User: What surface of the target, a lipocalin-like domain-containing protein from Hymenobacter, does this nanobody cover?

Target sequence: MKLHFRSYLCILMASAGLLAGCSKSPVTPEAAKAELLVGHWELTQTDGGPTGGIQAAAPDEKHEIVFTNNKATFIRNGVATASPSYTLFQANSYVNRCPQTFLAYGRRSGQEKEFIERITSTELVIVEDYADGLGYYYKRR

Starting nanobody: QLQLVESGGGLVQAGGSMRLSCAASRNIISYEMGWHRQAPGKQRELVAKIKPLRNIYADSVKGRFTISRDNTKNTVYLQMNSLKVEDTAVYYCAAADWDDDYDYWGQGTQVTVSS

Folding the sequences together gives this model.
Amino acid sequence: MKLHFRSYLCILMASAGLLAGCSKSPVTPEAAKAELLVGHWELTQTDGGPTGGIQAAAPDEKHEIVFTNNKATFIRNGVATASPSYTLFQANSYVNRCPQTFLAYGRRSGQEKEFIERITSTELVIVEDYADGLGYYYKRR
Amino acid sequence: QLQLVESGGGLVQAGGSMRLSCAASRNIISYEMGWHRQAPGKQRELVAKIKPLRNIYADSVKGRFTISRDNTKNTVYLQMNSLKVEDTAVYYCAAADWDDDYDYWGQGTQVTVSS
């Protein structure tokens, strides 16, 4: 799951000389991502950072996010710790140079550097968009 | 409005430890909480900030300082270990509303690290 899931190797388009393109097959249409995001998600692992390693979520430190239509509630060991509003928007990623769906929390948006790399009915991957950023892997509850 | 009261500051020898507390007058779940400091003659600088998944620290304090929170007590802490004379400053608790442009600051607590 590690390297195959988070590959930053952009597949070149058929024409020669195209830069690392944003040719990942669309898994989820942009409009459907907002609907899929709503729900309850539990952190299962992280990867990346300076070493690029995979780390399973600690069994005694449970992290969850509950997304509603307009709020993201962060939960640690069953206790809510933050509940900002959120928005989704399209922008080019710094790390992979591809259009991505970014998450911005609260009215101080524009300082967040996270995007949804993948979302399905059961999986959510949020990536920090800077050098040595982490990937956060969630399962739906 | 939200009121923030720092405590725990004082005099400590270099190499020592100290824990600062910041008591909030109401629930802090709606606020991004952090610690800043201002040394004499310098601009106020960020020390630590709580983020949802991992906290942020100034480079000068990484590995020595730990920020934490207890939502049941509406309190934020700054654990300071391996203190250096350069850590001498007034330490301020700060809260930024997630959904408003308003920032709240405590009155500050003096930390003095002697050699």
């Amino acid at each position: 799951m590690k390297l195959h899931f988070r590959s930053y190797l952009c597949i070149l388009m058929a024409s020669a000389g195209l830069l690392a393109g944003c040719s990942k097959s669309p898994v989820t249409p942009e409009a459907a991502k907002a609907e899929l995001l709503v729900g309850h998600w539990e952190l299962t692992q992280t990867d990346g950072g300076p070493t690029g390693g995979i780390q399973a979520a600690a069994p005694d430190e449970k992290h969850e996010i509950v997304f509603t239509n307009n709020k993201a509630t962060f939960i640690r060991n069953g206790v809510a710790t933050a509940s900002p509003s959120y928005t989704l928007f399209q922008a080019n990623s710094y790390v992979n140079r591809c259009p991505q769906t970014f998450l911005a929390y609260g009215r101080r948006s524009g300082q967040e550097k996270e995007f949804i790399e993948r979302i399905t009915s059961t999986e959510l991957v949020i990536v920090e968009d800077y050098a040595d950023g982490l990937g956060y892997y969630y399962k739906r509850r | 409005q939200l009121q923030l009261v720092e405590s725990g500051g004082g005099l400590v020898q270099a190499g020592g430890s100290m824990r600062l507390s910041c008591a909030a007058s109401r629930n802090i779940i709606s606020y991004e909480m952090g610690w800043h400091r201002q040394a004499p003659g310098k601009q106020r600088e960020l020390v630590a900030k709580i983020k949802p998944l991992r906290n942020i620290y100034a480079d000068s304090v990484k590995g020595r300082f730990t920020i934490s929170r207890d939502n049941t007590k509406n309190t934020v802490y700054l654990q300071m270990n391996s203190l250096k004379v350069e850590d001498t400053a007034v330490y301020y608790c700060a809260a930024a509303d997630w959904d408003d442009d308003y920032d709240y600051w405590g009155q500050g607590t003096q930390v003095t690290v002697s050699s």

Expert: It covers strands bearing target Phe74, Ala82, Glu128 and Tyr136, along with loops bearing Lys71, Ser85, Arg107 and Arg108. All three CDRs take part. Numbering runs sequentially along each chain, without an antibody scheme. Every structure and outcome here is a computed prediction, not a measurement.

User: The starting design is our first template. Its CDR3 Ala96 rests against target Arg108, which Asp97 only grazes. Are p.Ala96Val and p.Asp97Ile together likely to reinforce the interaction?

Expert: No, they are predicted to undermine it, and the template stays. The variant has no reliable placement on the target. Two branched side chains may distort the base of CDR3, but neither replacement can be blamed alone.

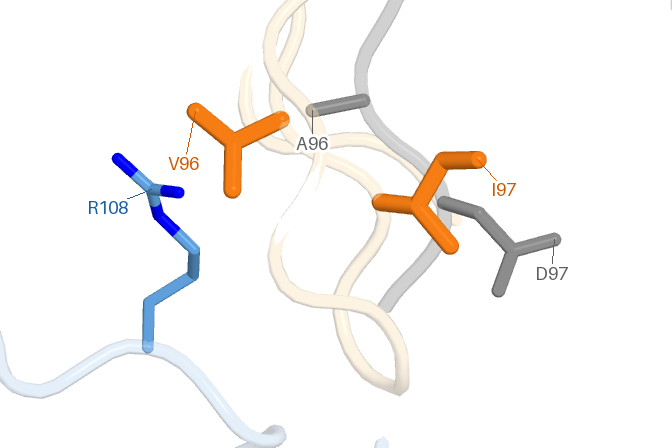
Replacements p.Ala96Val and p.Asp97Ile beside target Arg108, with old side chains gray, new ones orange and target residues blue. The close-ups each come from a single predicted structure, whose polar contacts are dashed; the text follows the consensus of the predictions, so the two can differ.

User: Pro52 in CDR2 lies against target Phe74. How does p.Pro52Asn compare with the template in affinity?

Expert: It falls short in the prediction, and its binding position is uncertain. A polar amide is probably a poorer partner for an aromatic ring than proline, which also stiffens the loop.

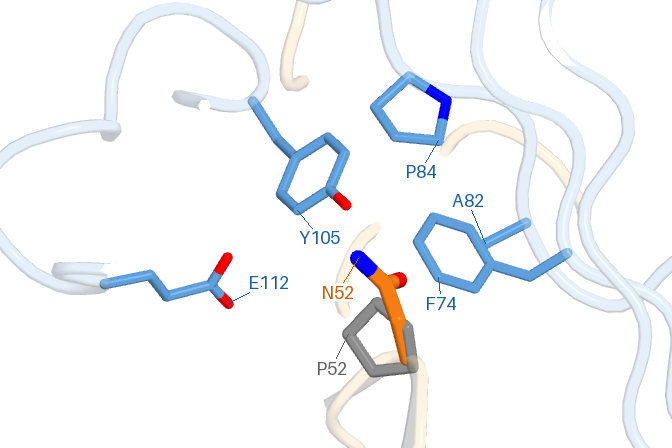
Replacement p.Pro52Asn with target Phe74, Ala82, Pro84, Tyr105 and Glu112.

User: CDR3 Trp98 contacts target Ala82 and Pro84 and shares a backbone hydrogen bond with Arg107. Verdict on p.Trp98Ile combined with p.Pro52Ile at the Phe74 contact?

Expert: Detrimental, as modelled, with no dependable pose. Both side chains remain hydrophobic, so ring shape may matter at one or both sites, though their effects cannot be separated.

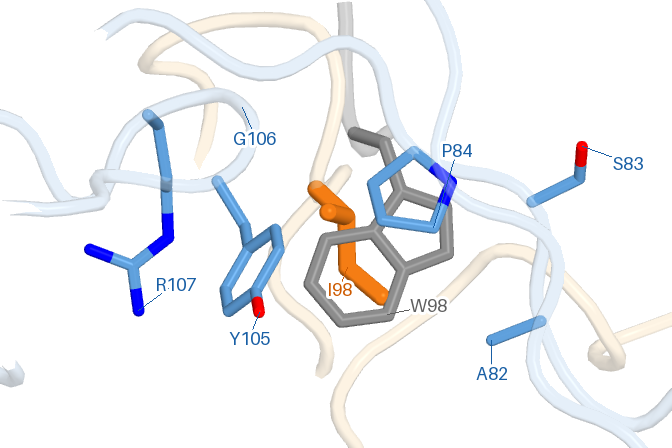
Replacement p.Trp98Ile with target Ala82, Pro84, Tyr105 and Arg107.

User: Is p.Pro52Asp, at that same contact with target Phe74, likely to strengthen binding?

Expert: No, weaker binding is expected, so the starting design remains the template. The new contacts cannot be read with confidence. Burying a charge against phenylalanine is probably costly, and proline's rigidity is again lost.

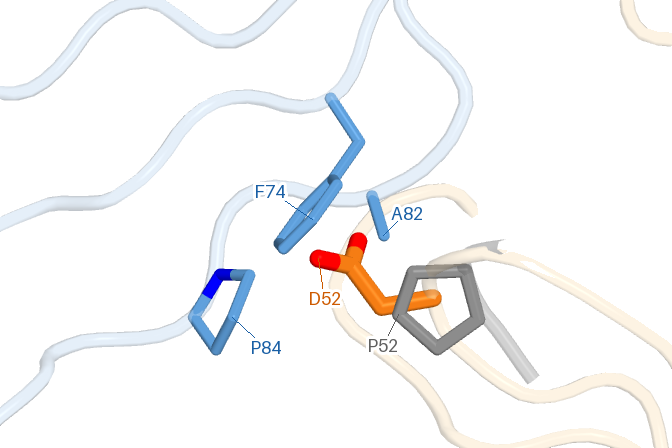
Replacement p.Pro52Asp, laid onto the template's pose, with target Phe74, Ala82 and Pro84.

User: CDR3 Asp100 only brushes target Arg107 and Arg108. How does p.Asp100Ser measure up?

Expert: It is predicted to outperform the template and takes its place. Ser100 makes a backbone hydrogen bond to target Arg108. Elsewhere, binder Leu53 gains contact with target Phe74, binder Ile56 with Glu112, and binder Asp99 with Ser85. The small neutral residue may let the nanobody settle closer, while the acid apparently gains little from the nearby arginines.

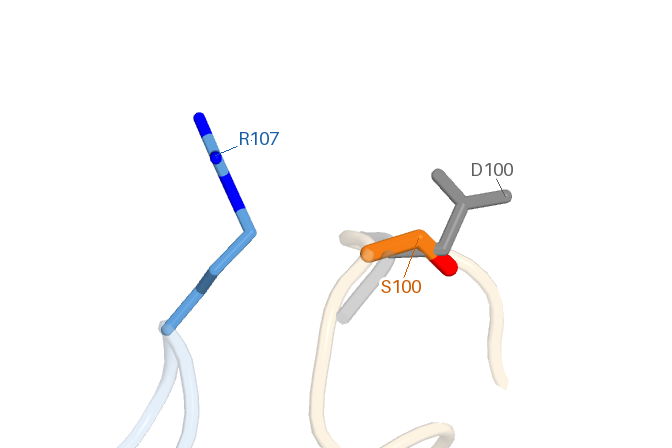
Replacement p.Asp100Ser beside target Arg107.

User: Binder Asp97 now has a backbone hydrogen bond to target Arg108, and Trp98 sits on target Ala82 and Pro84. Verdict on p.Asp97His with p.Trp98Tyr?

Expert: Beneficial in the prediction, and both enter the template. His97 keeps the backbone bond, and Tyr98 keeps the packing and the backbone bond to target Arg107. Binder Tyr102 loses its backbone bond to Arg108. These contacts do not explain the gain, and neither replacement can be credited alone.

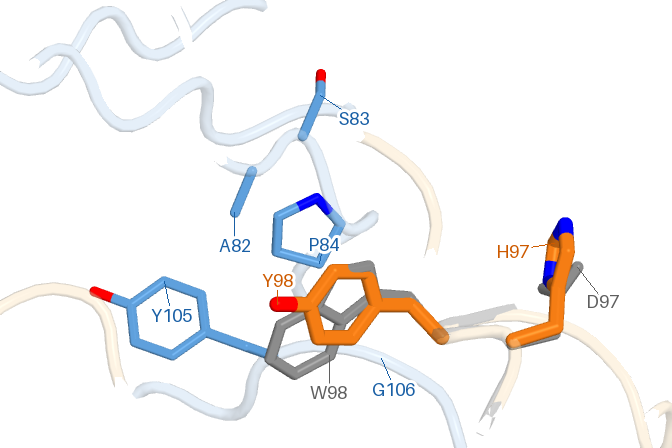
Replacements p.Trp98Tyr and p.Asp97His with target Ala82, Ser83, Pro84, Tyr105 and Gly106.

User: CDR3 Asp99 forms a salt bridge with target Lys71 and nestles against Ser85, hydrogen bonding to its side chain and backbone. Is p.Asp99Thr likely to reinforce the interaction?

Expert: No, it is predicted to undermine it severely. No trustworthy pose emerges. Threonine has a hydroxyl but no charge, so it probably cannot hold both the lysine and the serine as a carboxylate does.

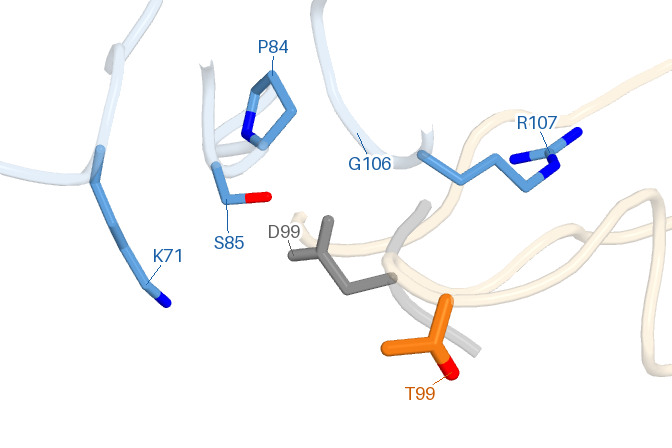
Replacement p.Asp99Thr with target Lys71, Pro84, Ser85 and Arg107.

User: How does p.Asp99Pro, replacing the same partner of target Lys71 and Ser85, compare with the template?

Expert: Its computed affinity falls far short, and its placement is unresolved. Proline offers neither a charge nor side-chain hydrogen bonds, and it may bend the loop. Both variants suggest that the aspartate is an anchor, and it stays.

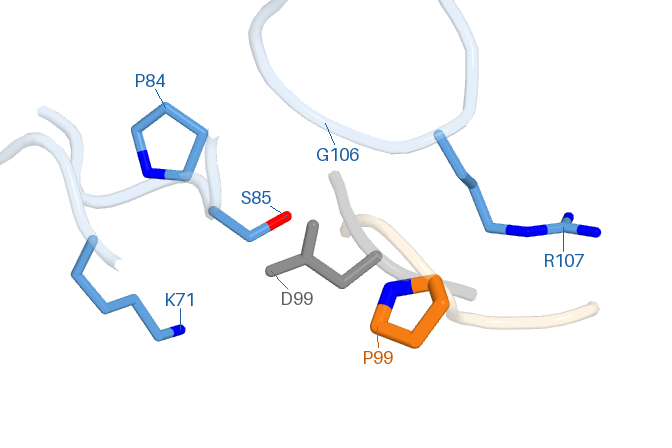
Replacement p.Asp99Pro, laid onto the template's pose, with target Lys71, Pro84, Ser85 and Arg107.

User: CDR3 Tyr102 now makes only glancing contact with target Arg108. Verdict on p.Tyr102Glu?

Expert: Beneficial, as computed, and it is carried forward. Glu102 makes a backbone hydrogen bond to Arg108, although binder Asp101 loses a salt bridge with target Arg107. An acid may suit this positively charged loop, but Glu102 shows no salt bridge of its own, so that explanation is tentative.

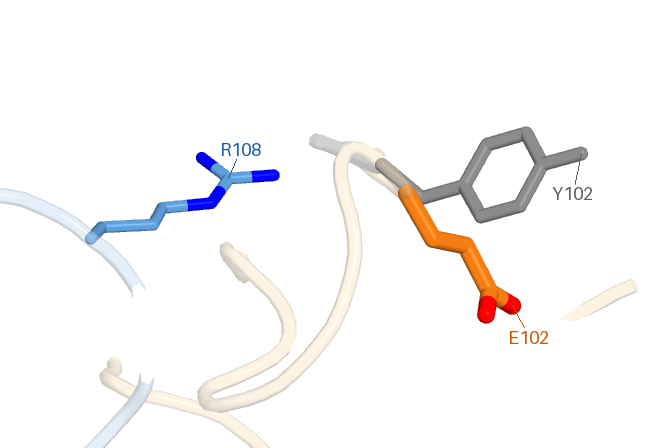
Replacement p.Tyr102Glu beside target Arg108.

User: CDR2 Leu53 leans on target Phe74 and Tyr136. Is p.Leu53Lys likely to reinforce the interaction?

Expert: Yes, reinforcement is predicted, and this variant becomes the template. Lys53 keeps both aromatic contacts and adds a salt bridge with target Glu114, while binder Pro52 gains contact with Ala82. Lysine's hydrocarbon stem probably stands in for leucine while its charged tip reaches the acid.

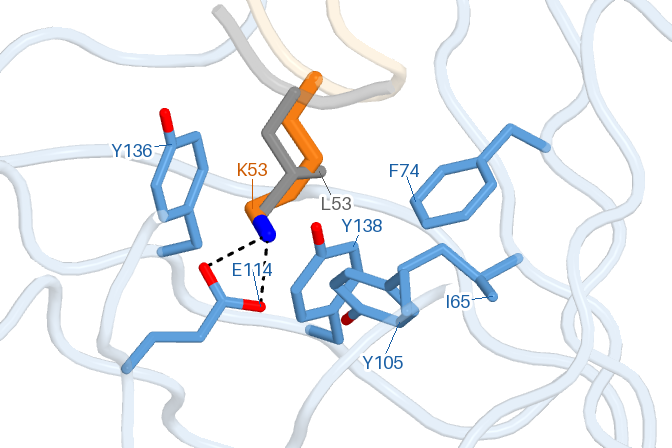
Replacement p.Leu53Lys with target Phe74, Tyr105, Glu114, Tyr136 and Tyr138.

User: CDR1 Ile29 touches target Ala80, Ala82 and Ser83, pairing backbones with Ser83, and binder Pro52 touches Phe74 and Ala82. How does p.Ile29Asp with p.Pro52Phe compare?

Expert: It is predicted to fall far short of the template. Phe52 keeps both contacts and reaches target Pro84 and Tyr105, and hydrogen bonds appear elsewhere. However, Asp29 hardly meets the target and loses the backbone pairing, while framework Arg69 and Asn71 let go of target Thr81 and Val79. A charge on this largely nonpolar patch may loosen that edge, but the phenylalanine could also contribute.

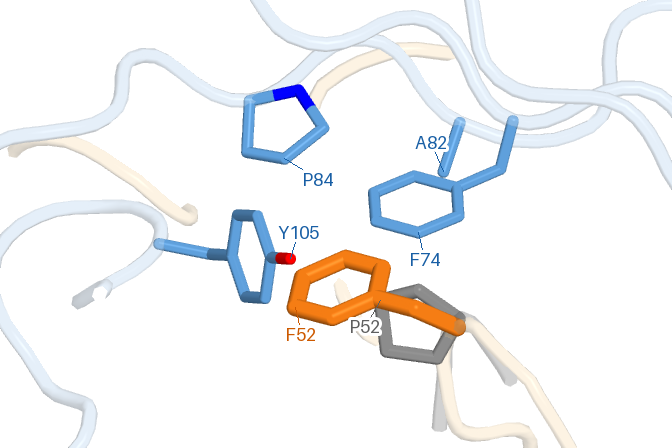
Replacement p.Pro52Phe with target Phe74, Ala82, Pro84 and Tyr105.

User: Verdict on p.Ile29Tyr alone, where the isoleucine meets target Ala80, Ala82 and Ser83?

Expert: Detrimental in the prediction, so Ile29 stays. Tyr29 retains the backbone bond and the Ala80 contact and reaches target Thr81, but it no longer packs against Ala82 or Ser83. A compact aliphatic side chain seems to fit this patch better.

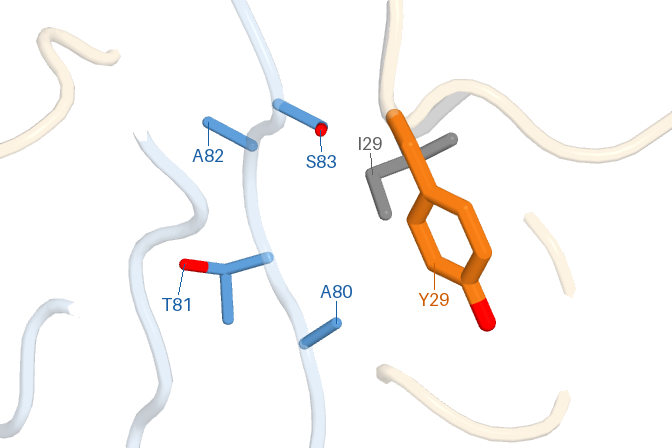
Replacement p.Ile29Tyr with target Ala80, Thr81, Ala82 and Ser83.

User: CDR3 His97 now only skims target Arg108. Is p.His97Tyr likely to strengthen binding?

Expert: No, a large loss is predicted. Tyr97 also just skims Arg108. Binder Arg54 and Asp101 gain hydrogen bonds to target Tyr136 and Arg108, while binder Pro52 and Asp99 lose packing against Ala82 and Ser85. The larger ring may shift the loops, but these contacts hardly explain so large a drop.

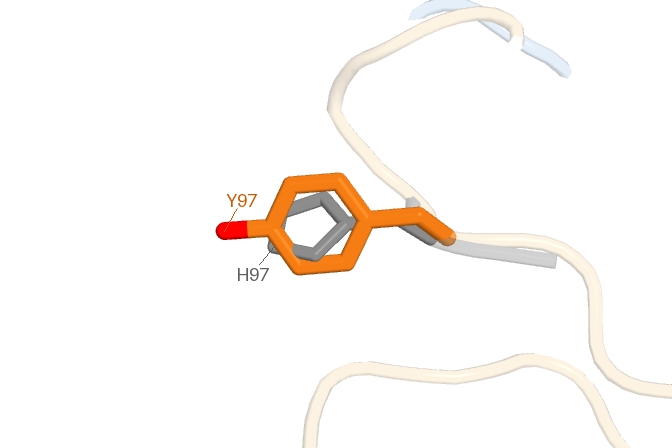
Replacement p.His97Tyr, with no target residue close enough to be drawn.

User: Binder Ser100 has a backbone hydrogen bond to target Arg108. How does p.Ser100Asn compare in affinity?

Expert: It matches the template closely in the prediction, and Ser100 is retained. Asn100 has no persistent target contact, which suggests that the bond is dispensable and that either neutral polar residue suits the site.

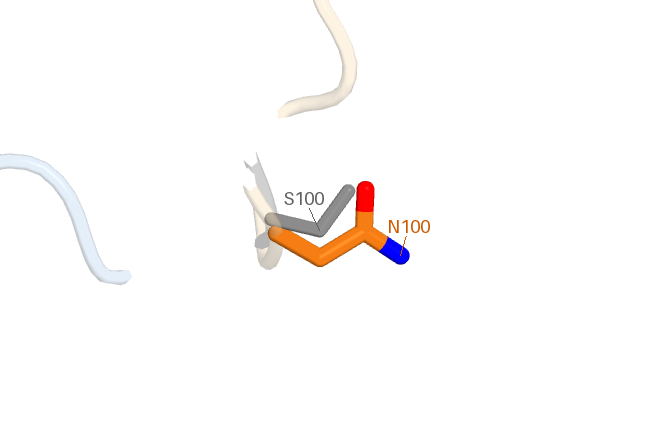
Replacement p.Ser100Asn, with no target residue near enough to be shown.

User: CDR2 Arg54 forms a salt bridge with target Glu128, hydrogen bonds to Tyr130 and lies against Leu134. Verdict on p.Arg54Ile?

Expert: Strongly detrimental, as modelled. Ile54 loses all three contacts and merely grazes target Arg76. The site appears to need arginine's reach and charged tip, and isoleucine supplies neither.

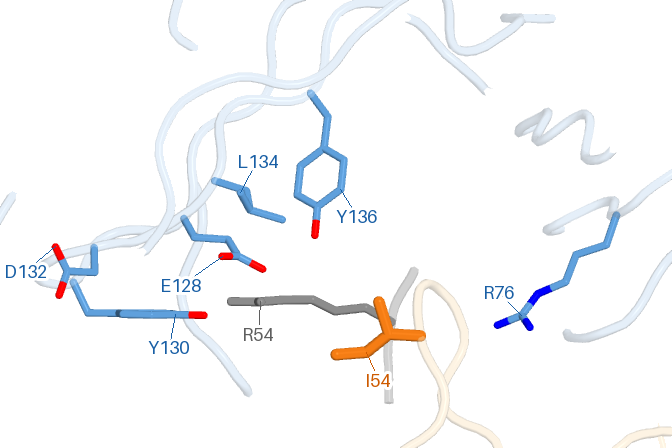
Replacement p.Arg54Ile with target Arg76, Glu128, Tyr130 and Leu134.

User: Is p.His97Trp, where the histidine lightly touches target Arg108, likely to reinforce the interaction?

Expert: No, it is predicted to weaken it greatly, and the template stands. Trp97 scarcely touches Arg108. Binder Lys51 and Asn55 gain hydrogen bonds to target Arg76, and binder Ile29 trades packing against Ser83 for Thr81. Binder Asn71 leaves target Val79, and binder Asp99 loses its salt bridge with target Lys71. As with tyrosine, extra bulk may disturb contacts made by other residues.

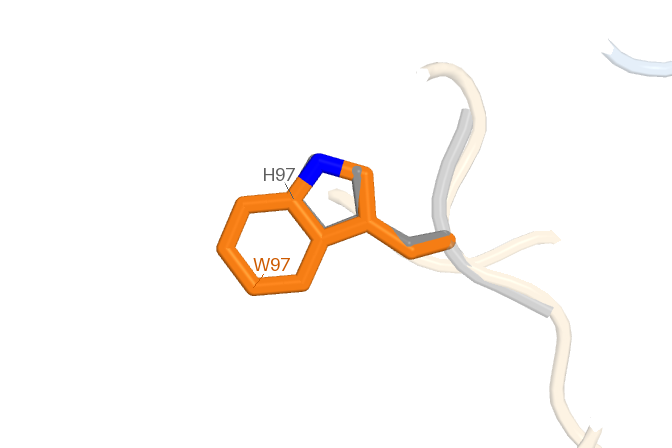
Replacement p.His97Trp, with no target residue within drawing range.

User: Which design ranks highest overall?

Expert: The template carrying p.Leu53Lys, p.Asp97His, p.Trp98Tyr, p.Asp100Ser and p.Tyr102Glu. It is predicted to bind far better than the starting design, and its interface is modelled with confidence.

Final sequence: QLQLVESGGGLVQAGGSMRLSCAASRNIISYEMGWHRQAPGKQRELVAKIKPKRNIYADSVKGRFTISRDNTKNTVYLQMNSLKVEDTAVYYCAAAHYDSDEDYWGQGTQVTVSS

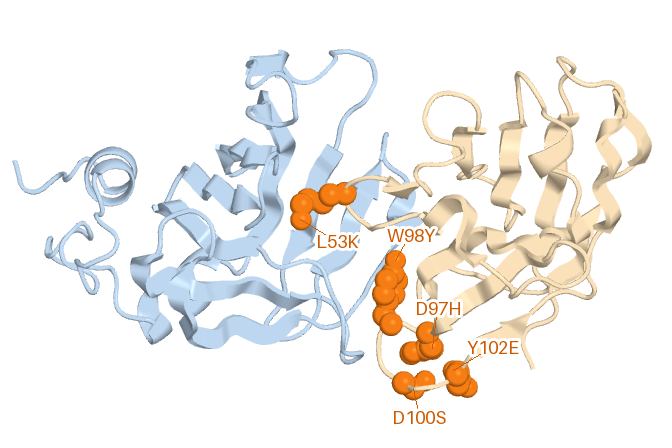
The whole final complex, with the target pale blue, the binder pale orange and side chains that differ from the start as orange spheres.

User: What does this target want from a binder?

Expert: The predictions favor charged side chains that reach specific partners. These are binder Asp99 at target Lys71 and Ser85, binder Arg54 at Glu128 and Tyr130, and binder Lys53 stretching past Phe74 and Tyr136 to Glu114. They also favor closely fitting nonpolar contacts, with binder Ile29 on target Ala80 and Ala82, binder Pro52 on Phe74, and an aromatic ring at binder position 98 on Ala82 and Pro84.

Near target Arg108, they favor a small neutral polar residue at binder position 100 and glutamate over tyrosine at 102. Binder Asp103 supplies the salt bridge there, though no variant probes it. They disfavor replacing Ile29 or Pro52 with the residues tried, removing the charge at 54 or 99, and putting a ring larger than histidine at 97.